A phenylalanine on a target helix, with a tryptophan and an aspartate about a turn away, marks the binding site on this HTH luxR-type domain-containing protein from Bacteroidota. All structures and binding effects described here are computed, not measured.

Target sequence: MIEQNFVQDKDWDDFRQIFEQVHQDFFQRLQRNSQDLTPSDLRLASLIRLNIPSKDIAVVLGISPDSLRIARYRLRKKLGMTQGDSLSHFIGSL

Starting 63-residue minibinder: QMSKKEFKKHIDKIAERIEKNKMKNAGGDDIYKIAKLAKALVKFLYSSFEQAVREMEEEDDDD

Predicted starting complex, target first:
């Protein structure tokens, strides 16, 4: 289990480092609004920042559309977003 | 429900769109960074998919 996650964690770490070269300080700015963001939350936010449509996000994460809807809802709550605020617009402004 | 081949095809398509759309307005250094980003994304997503498939197969094994 830990060894398998080591390979995934390495690829995530590589992606995250390169992502921040393109979108400087993105995760720092994102985490300024919440300190409870999990690695899954960060991965979701990065895909949204890349303007990947929600249907494609669900496919590449290997989750159902309903599971993605729940993950987006939890991320909104953790970011303290008010009703009417677009998650995609907020993340895109970072 | 999605096959391994279909998943890889989706990932490759997403990577191509990122390169194509970002490269239209990018300078030389930005083009290089965008290409690295697309490659790293493909590696990360494919590794995550392979892990999920392997875990499903292990659950079906008789111990």
């Amino acid at each position: 289990m830990i060894e398998q996650n080591f390979v995934q964690d390495k690829d995530w770490d590589d992606f995250r480092q390169i992502f921040e070269q393109v979108h400087q300080d993105f995760f720092q700015r994102l985490q300024r609004n919440s300190q409870d963001l999990t690695p899954s939350d960060l991965r979701l936010a990065s895909l949204i920042r890349l303007n990947i449509p929600s249907k494609d996000i669900a496919v590449v994460l290997g989750i159902s559309p309903d599971s993605l809807r729940i993950a987006r809802y939890r991320l909104r709550k953790k970011l303290g977003m008010t009703q009417g605020d677009s998650l995609s617009h907020f993340i895109g402004s970072l | 429900q999605m096959s391994k081949k279909e998943f890889k095809k989706h990932i490759d398509k997403i990577a191509e769109r990122i390169e194509k759309n970002k490269m239209k307005n990018a300078g030389g250094d930005d083009i290089y960074k965008i290409a690295k980003l697309a490659k790293a994304l493909v590696k990360f997503l494919y590794s995550s998919f392979e892990q999920a498939v392997r875990e499903m197969e292990e659950e079906d094994d008789d111990d």

The binder's second helix lies against that phenylalanine, F15, while its first helix covers target L50, I52, D56, V59 and V60. Each design mutates the incumbent, the best binder so far.

## Design 1: positions 41 and 58

With L to W at position 41 and E to Q at position 58, the design is probably a weaker binder than the incumbent. Binder L41 originally touches target F15, whereas E58 has no lasting contact. Tryptophan may be too bulky, but the variant cannot be placed reliably, and neither mutation is isolated.

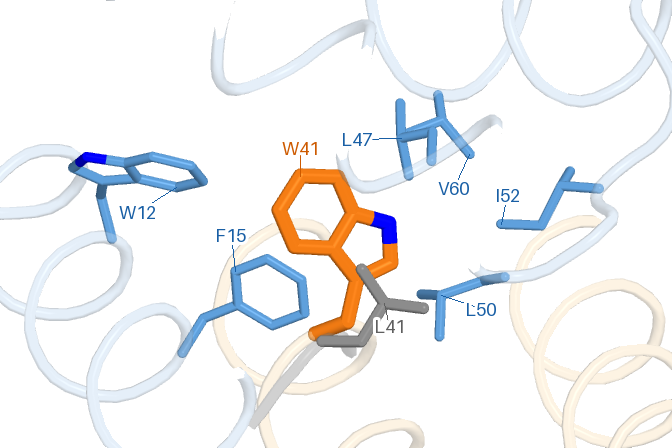
L to W at position 41, old side chain gray and new orange, with target residues including F15, L47 and L50 in blue. Dashes in these pictures mark polar contacts in a single prediction; only those that persist from model to model count as bonds in the text.

## Design 2: positions 14 and 41

I to Y at position 14 with L to R at position 41 shows reduced predicted binding. Binder I14 normally rests on target I52 and D56, so both helices have a contact altered. No dependable pose emerges, though a charge beside target F15 is plausibly costly.

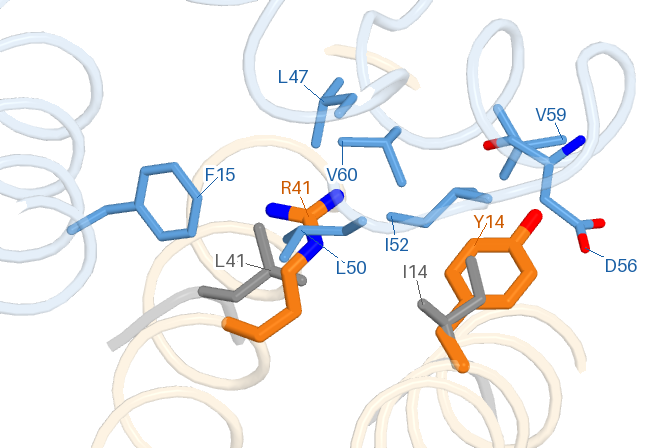
I to Y at position 14 and L to R at position 41, with target F15, I52 and D56.

## Design 3: position 41

After L to D at position 41, binding is expected to decrease. The geometry is uncertain, but this lone mutation suggests that a short, charged side chain cannot replace leucine against the nonpolar ring of target F15.

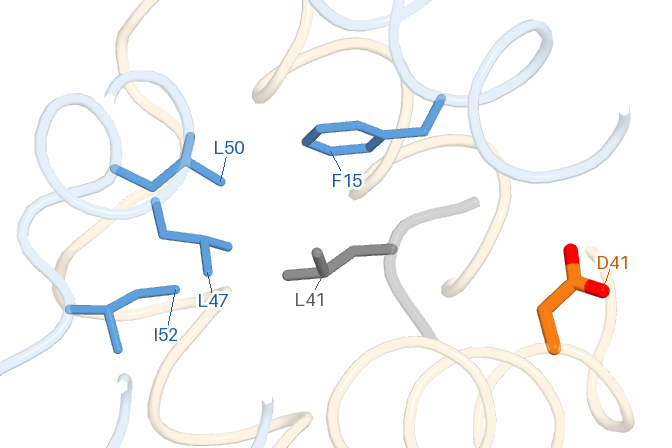
L to D at position 41, overlaid on the earlier pose, with target F15, L47 and L50.

## Design 4: positions 22 and 47

K to N at position 22 with S to Y at position 47 gives weaker computed binding. The first removes a charge near the similarly positive target R49; the second replaces a serine hydrogen-bonded to target D11. Losing that serine may outweigh any electrostatic relief, although no reliable structure confirms this.

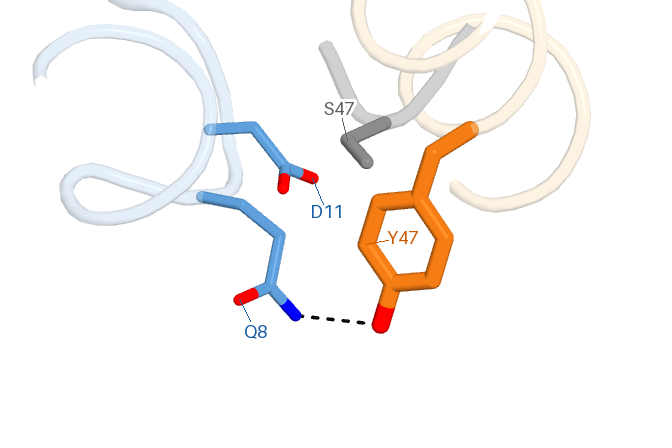
S to Y at position 47, with target Q8 and D11.

## Design 5: position 37

L to I at position 37 probably yields a weaker binder than the incumbent. This second-helix leucine nestles among target F15, I18, F19 and V22. The variant's placement is unresolved, but isoleucine is similarly hydrophobic and branches nearer the backbone, suggesting that shape matters.

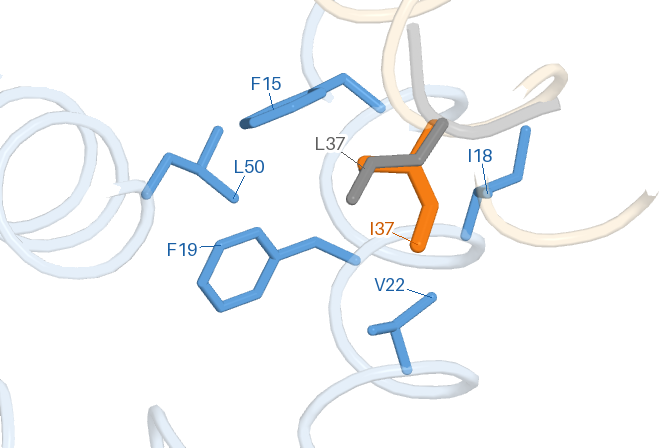
L to I at position 37, overlaid on the earlier pose, with target F15, I18, F19 and V22.

## Design 6: positions 11 and 41

I to V at position 11 with L to Q at position 41 shows reduced modelled binding. Valine shortens a side chain touching target V60, and glutamine makes a partner of target F15 polar. Either could erode hydrophobic packing; the new contacts remain unknown.

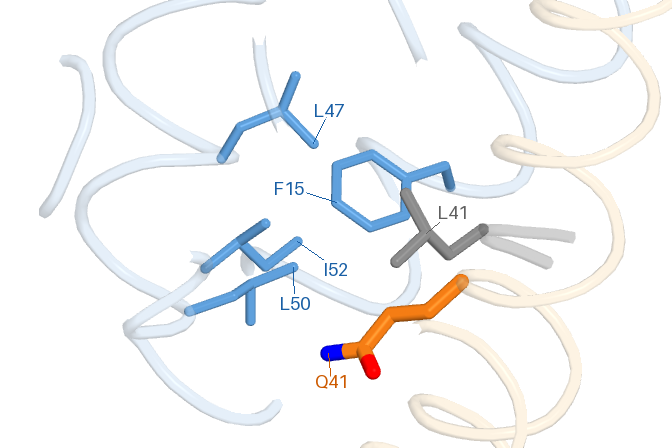
L to Q at position 41, with target F15, L47 and L50.

## Design 7: position 40

With A to V at position 40, binding is expected to fall. The alanine sits against target F15, perhaps leaving no room for valine's extra methyl groups, though the variant has no trustworthy pose.

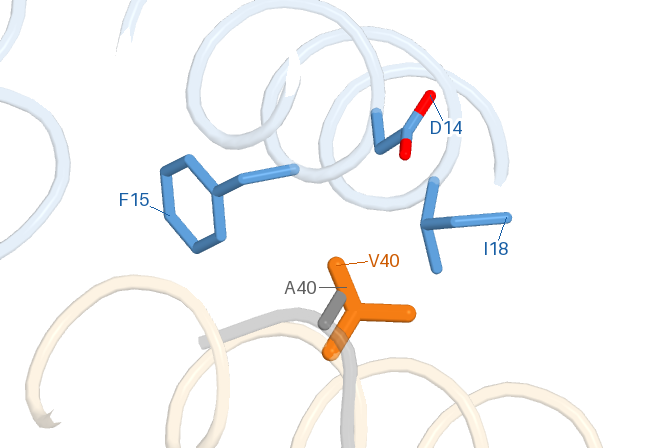
A to V at position 40, with target D14, F15 and I18.

## Design 8: positions 7 and 47

For F to L at position 7 with S to A at position 47, computed binding is weaker. The binder gives up an aromatic ring against target V59 and V60 and a hydroxyl at its hydrogen-bonding contact with target D11. Either loss might matter, and the resulting arrangement is uncertain. The starting design remains the incumbent.

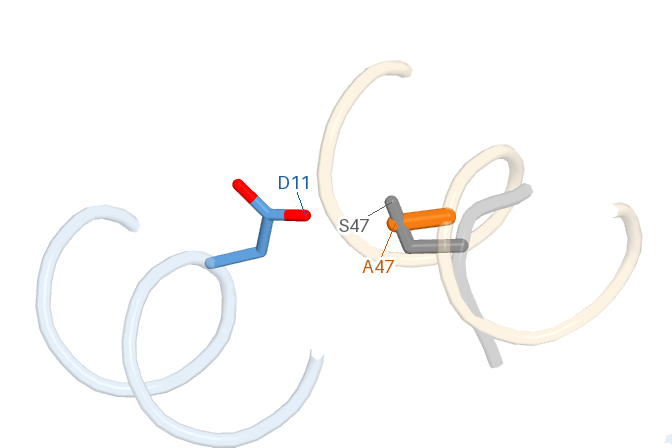
S to A at position 47, with target D11.

## Design 9: position 44

F to W at position 44 probably makes a far stronger binder than the incumbent. The tryptophan keeps phenylalanine's contacts with target D11, W12 and R43 and also reaches F15 and L47, suggesting that its larger ring system fills this pocket better. Elsewhere, binder K22 gains a hydrogen bond to target H23 and binder L41 meets target L50, while binder F7 leaves target V59. This design becomes the incumbent.

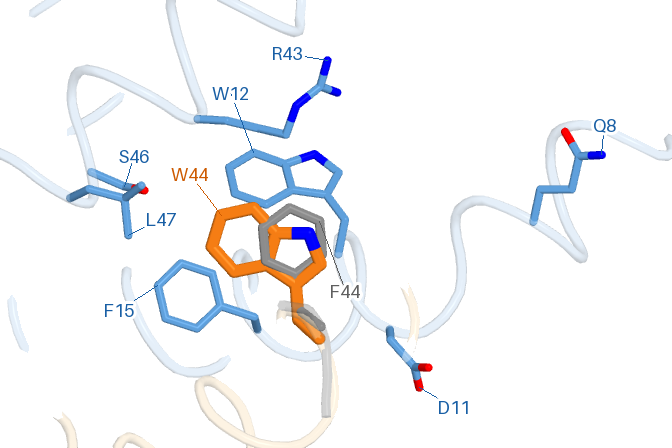
F to W at position 44, with target D11, W12, F15, R43 and L47.

## Design 10: positions 2 and 7

M to W at position 2 with F to Y at position 7 shows reduced predicted binding. Binder M2, in a loop, only grazes target V59, and tryptophan finds no stable partner. The tyrosine retains target V60, hydrogen-bonds to its backbone and adds V59, while binder Q51 hydrogen-bonds to target N5. These gains leave the decline unexplained.

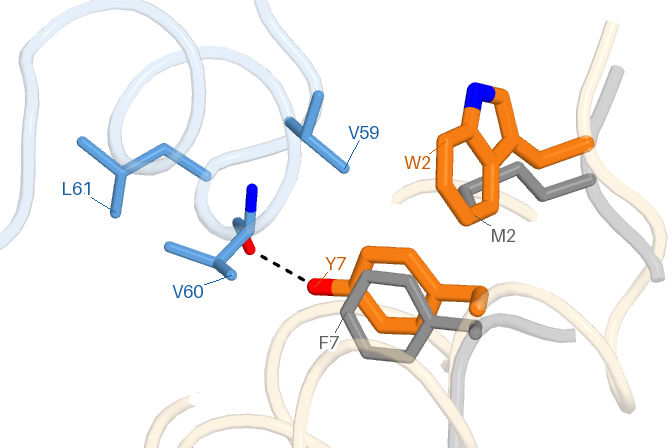
M to W at position 2 and F to Y at position 7, with target V59, V60 and L61.

## Design 11: position 22

Following K to E at position 22, binding is expected to stay about level. Glutamate preserves the hydrogen bond to target H23 and removes the like-charge pairing with target R49. Binder R17 gains a salt bridge to target D56, but binder L41 loses target L50. These changes may cancel, and the incumbent stands.

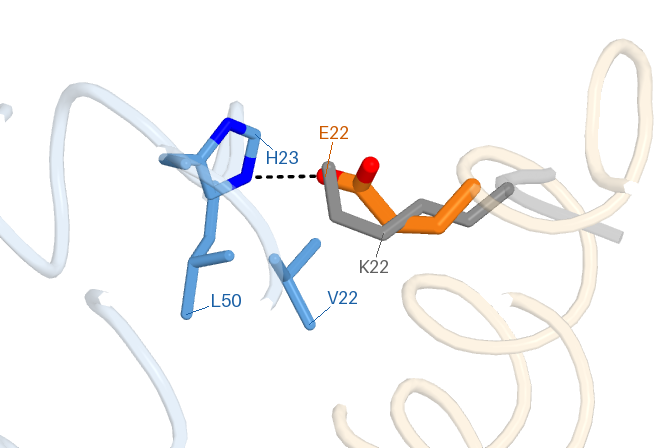
K to E at position 22, with target V22, H23 and L50.

## Design 12: position 40

A to I at position 40 gives far weaker computed binding. As with valine, no credible pose results, reinforcing the inference that the space beside target F15 is too tight for a branched side chain.

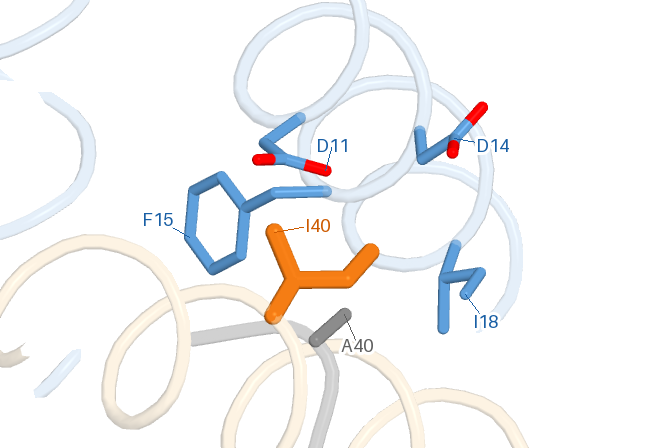
A to I at position 40, overlaid on the earlier pose, with target D14, F15 and I18.

## Design 13: positions 37 and 44

L to W at position 37 with W to F at position 44 probably produces a far weaker binder than the incumbent. The reversal removes the tryptophan that reaches target F15 and L47, and extra bulk at position 37 may crowd the target helix. Without a settled structure or separate mutation, the latter's share is unclear.

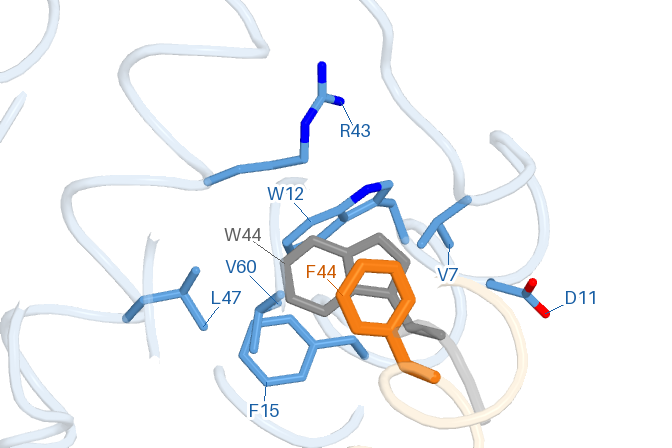
W to F at position 44, with target W12, F15, R43 and L47.

## Design 14: positions 14 and 43

I to Y at position 14 with K to R at position 43 shows greatly reduced predicted binding. Tyrosine keeps target I52 and D56, adding P53 and a hydrogen bond to D56. Arginine retains the salt bridge to target D11 but approaches the positive target K10. Binder I18 also loses target I52. That loss and the repulsion may contribute, but with new contacts to target Q8 and V59 elsewhere, so large a drop is poorly explained.

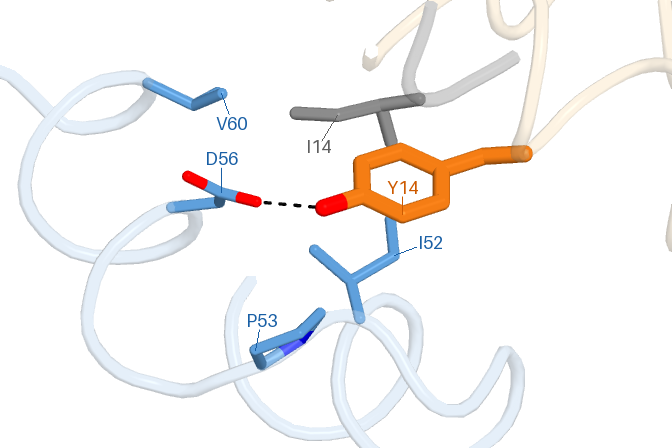
I to Y at position 14, with target I52, P53 and D56.

## Design 15: position 14

With I to T at position 14, binding is expected to decrease sharply. Threonine still touches target I52 but loses D56, while binder F7 regains target V59. The smaller, more polar side chain probably covers this patch less effectively.

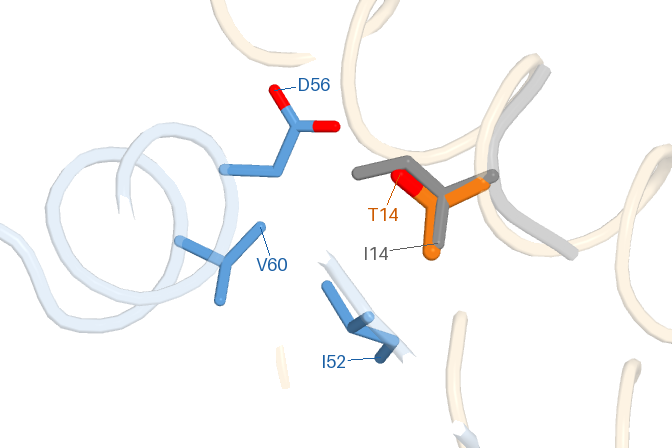
I to T at position 14, with target I52, D56 and V60.

## Design 16: positions 36 and 46

For K to L at position 36 with Y to L at position 46, computed binding is essentially unaltered. Leucine at 36 touches target I18 as lysine does, and neither residue at 46 engages the target consistently. The incumbent is retained.

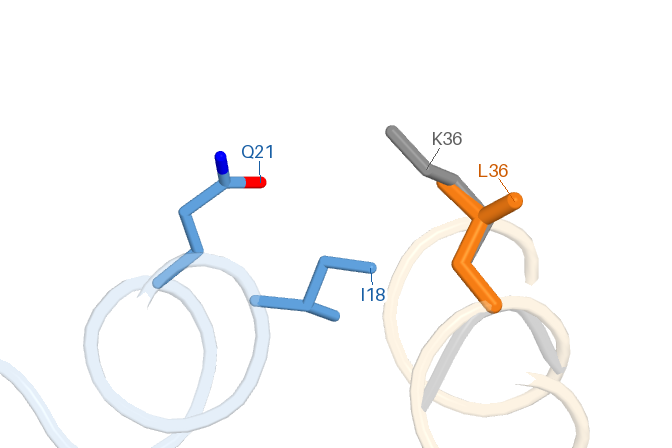
K to L at position 36, with target I18 and Q21.

## Design 17: positions 10 and 33

H to Y at position 10 with K to I at position 33 probably gives a stronger binder than the incumbent. Tyrosine maintains the hydrogen bond to target D56 and lies against D56, V59 and V60. Isoleucine extends lysine's contact with target Q21 to I18 and V22, and binder K22 no longer sits near target R49. Broader nonpolar coverage may explain the gain, though neither mutation can be credited alone. Both are kept.

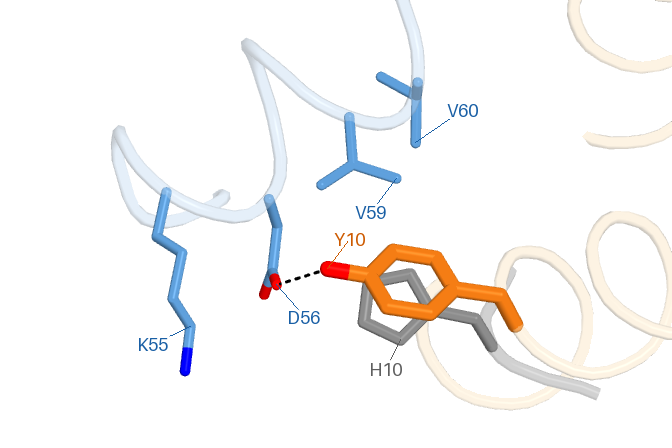
H to Y at position 10, with target D56, V59 and V60.

## What the predictions favor

The best design carries Y10, I33 and W44 and is predicted to bind far better than the starting design, with a confidently modelled interface.

Its sequence: QMSKKEFKKYIDKIAERIEKNKMKNAGGDDIYIIAKLAKALVKWLYSSFEQAVREMEEEDDDD

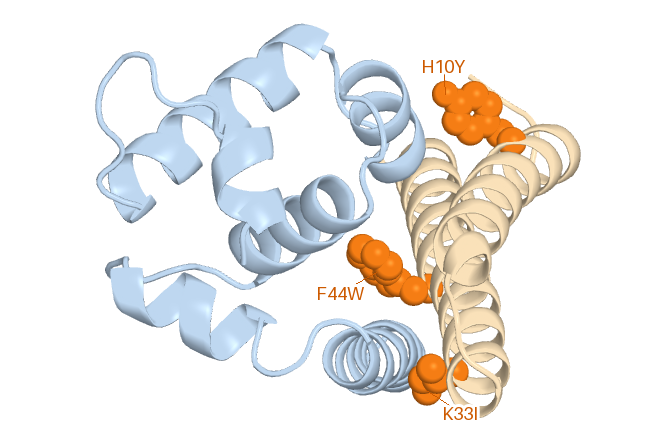
The whole complex, with the target pale blue, the binder pale orange and side chains differing from the start as orange spheres.

The predictions favor a closely fitted hydrophobic surface around target F15: tryptophan at binder position 44, the clearest single gain, leucines at 37 and 41, and a small alanine at 40. On the first helix they favor isoleucine at 14, against target I52 and D56. Tyrosine at 10 and isoleucine at 33 help as a pair. Serine at 47 seems worth keeping for its hydrogen bond to target D11, although it is never mutated alone, while positions 22, 36 and 46 tolerate the replacements tried.

The predictions disfavor bulky branching at 40, isoleucine at 37, threonine at 14, and aspartate, perhaps any polar residue, at 41. Extra hydrogen bonds do not by themselves ensure better predicted binding; this target appears to reward nonpolar side chains of the appropriate size and shape.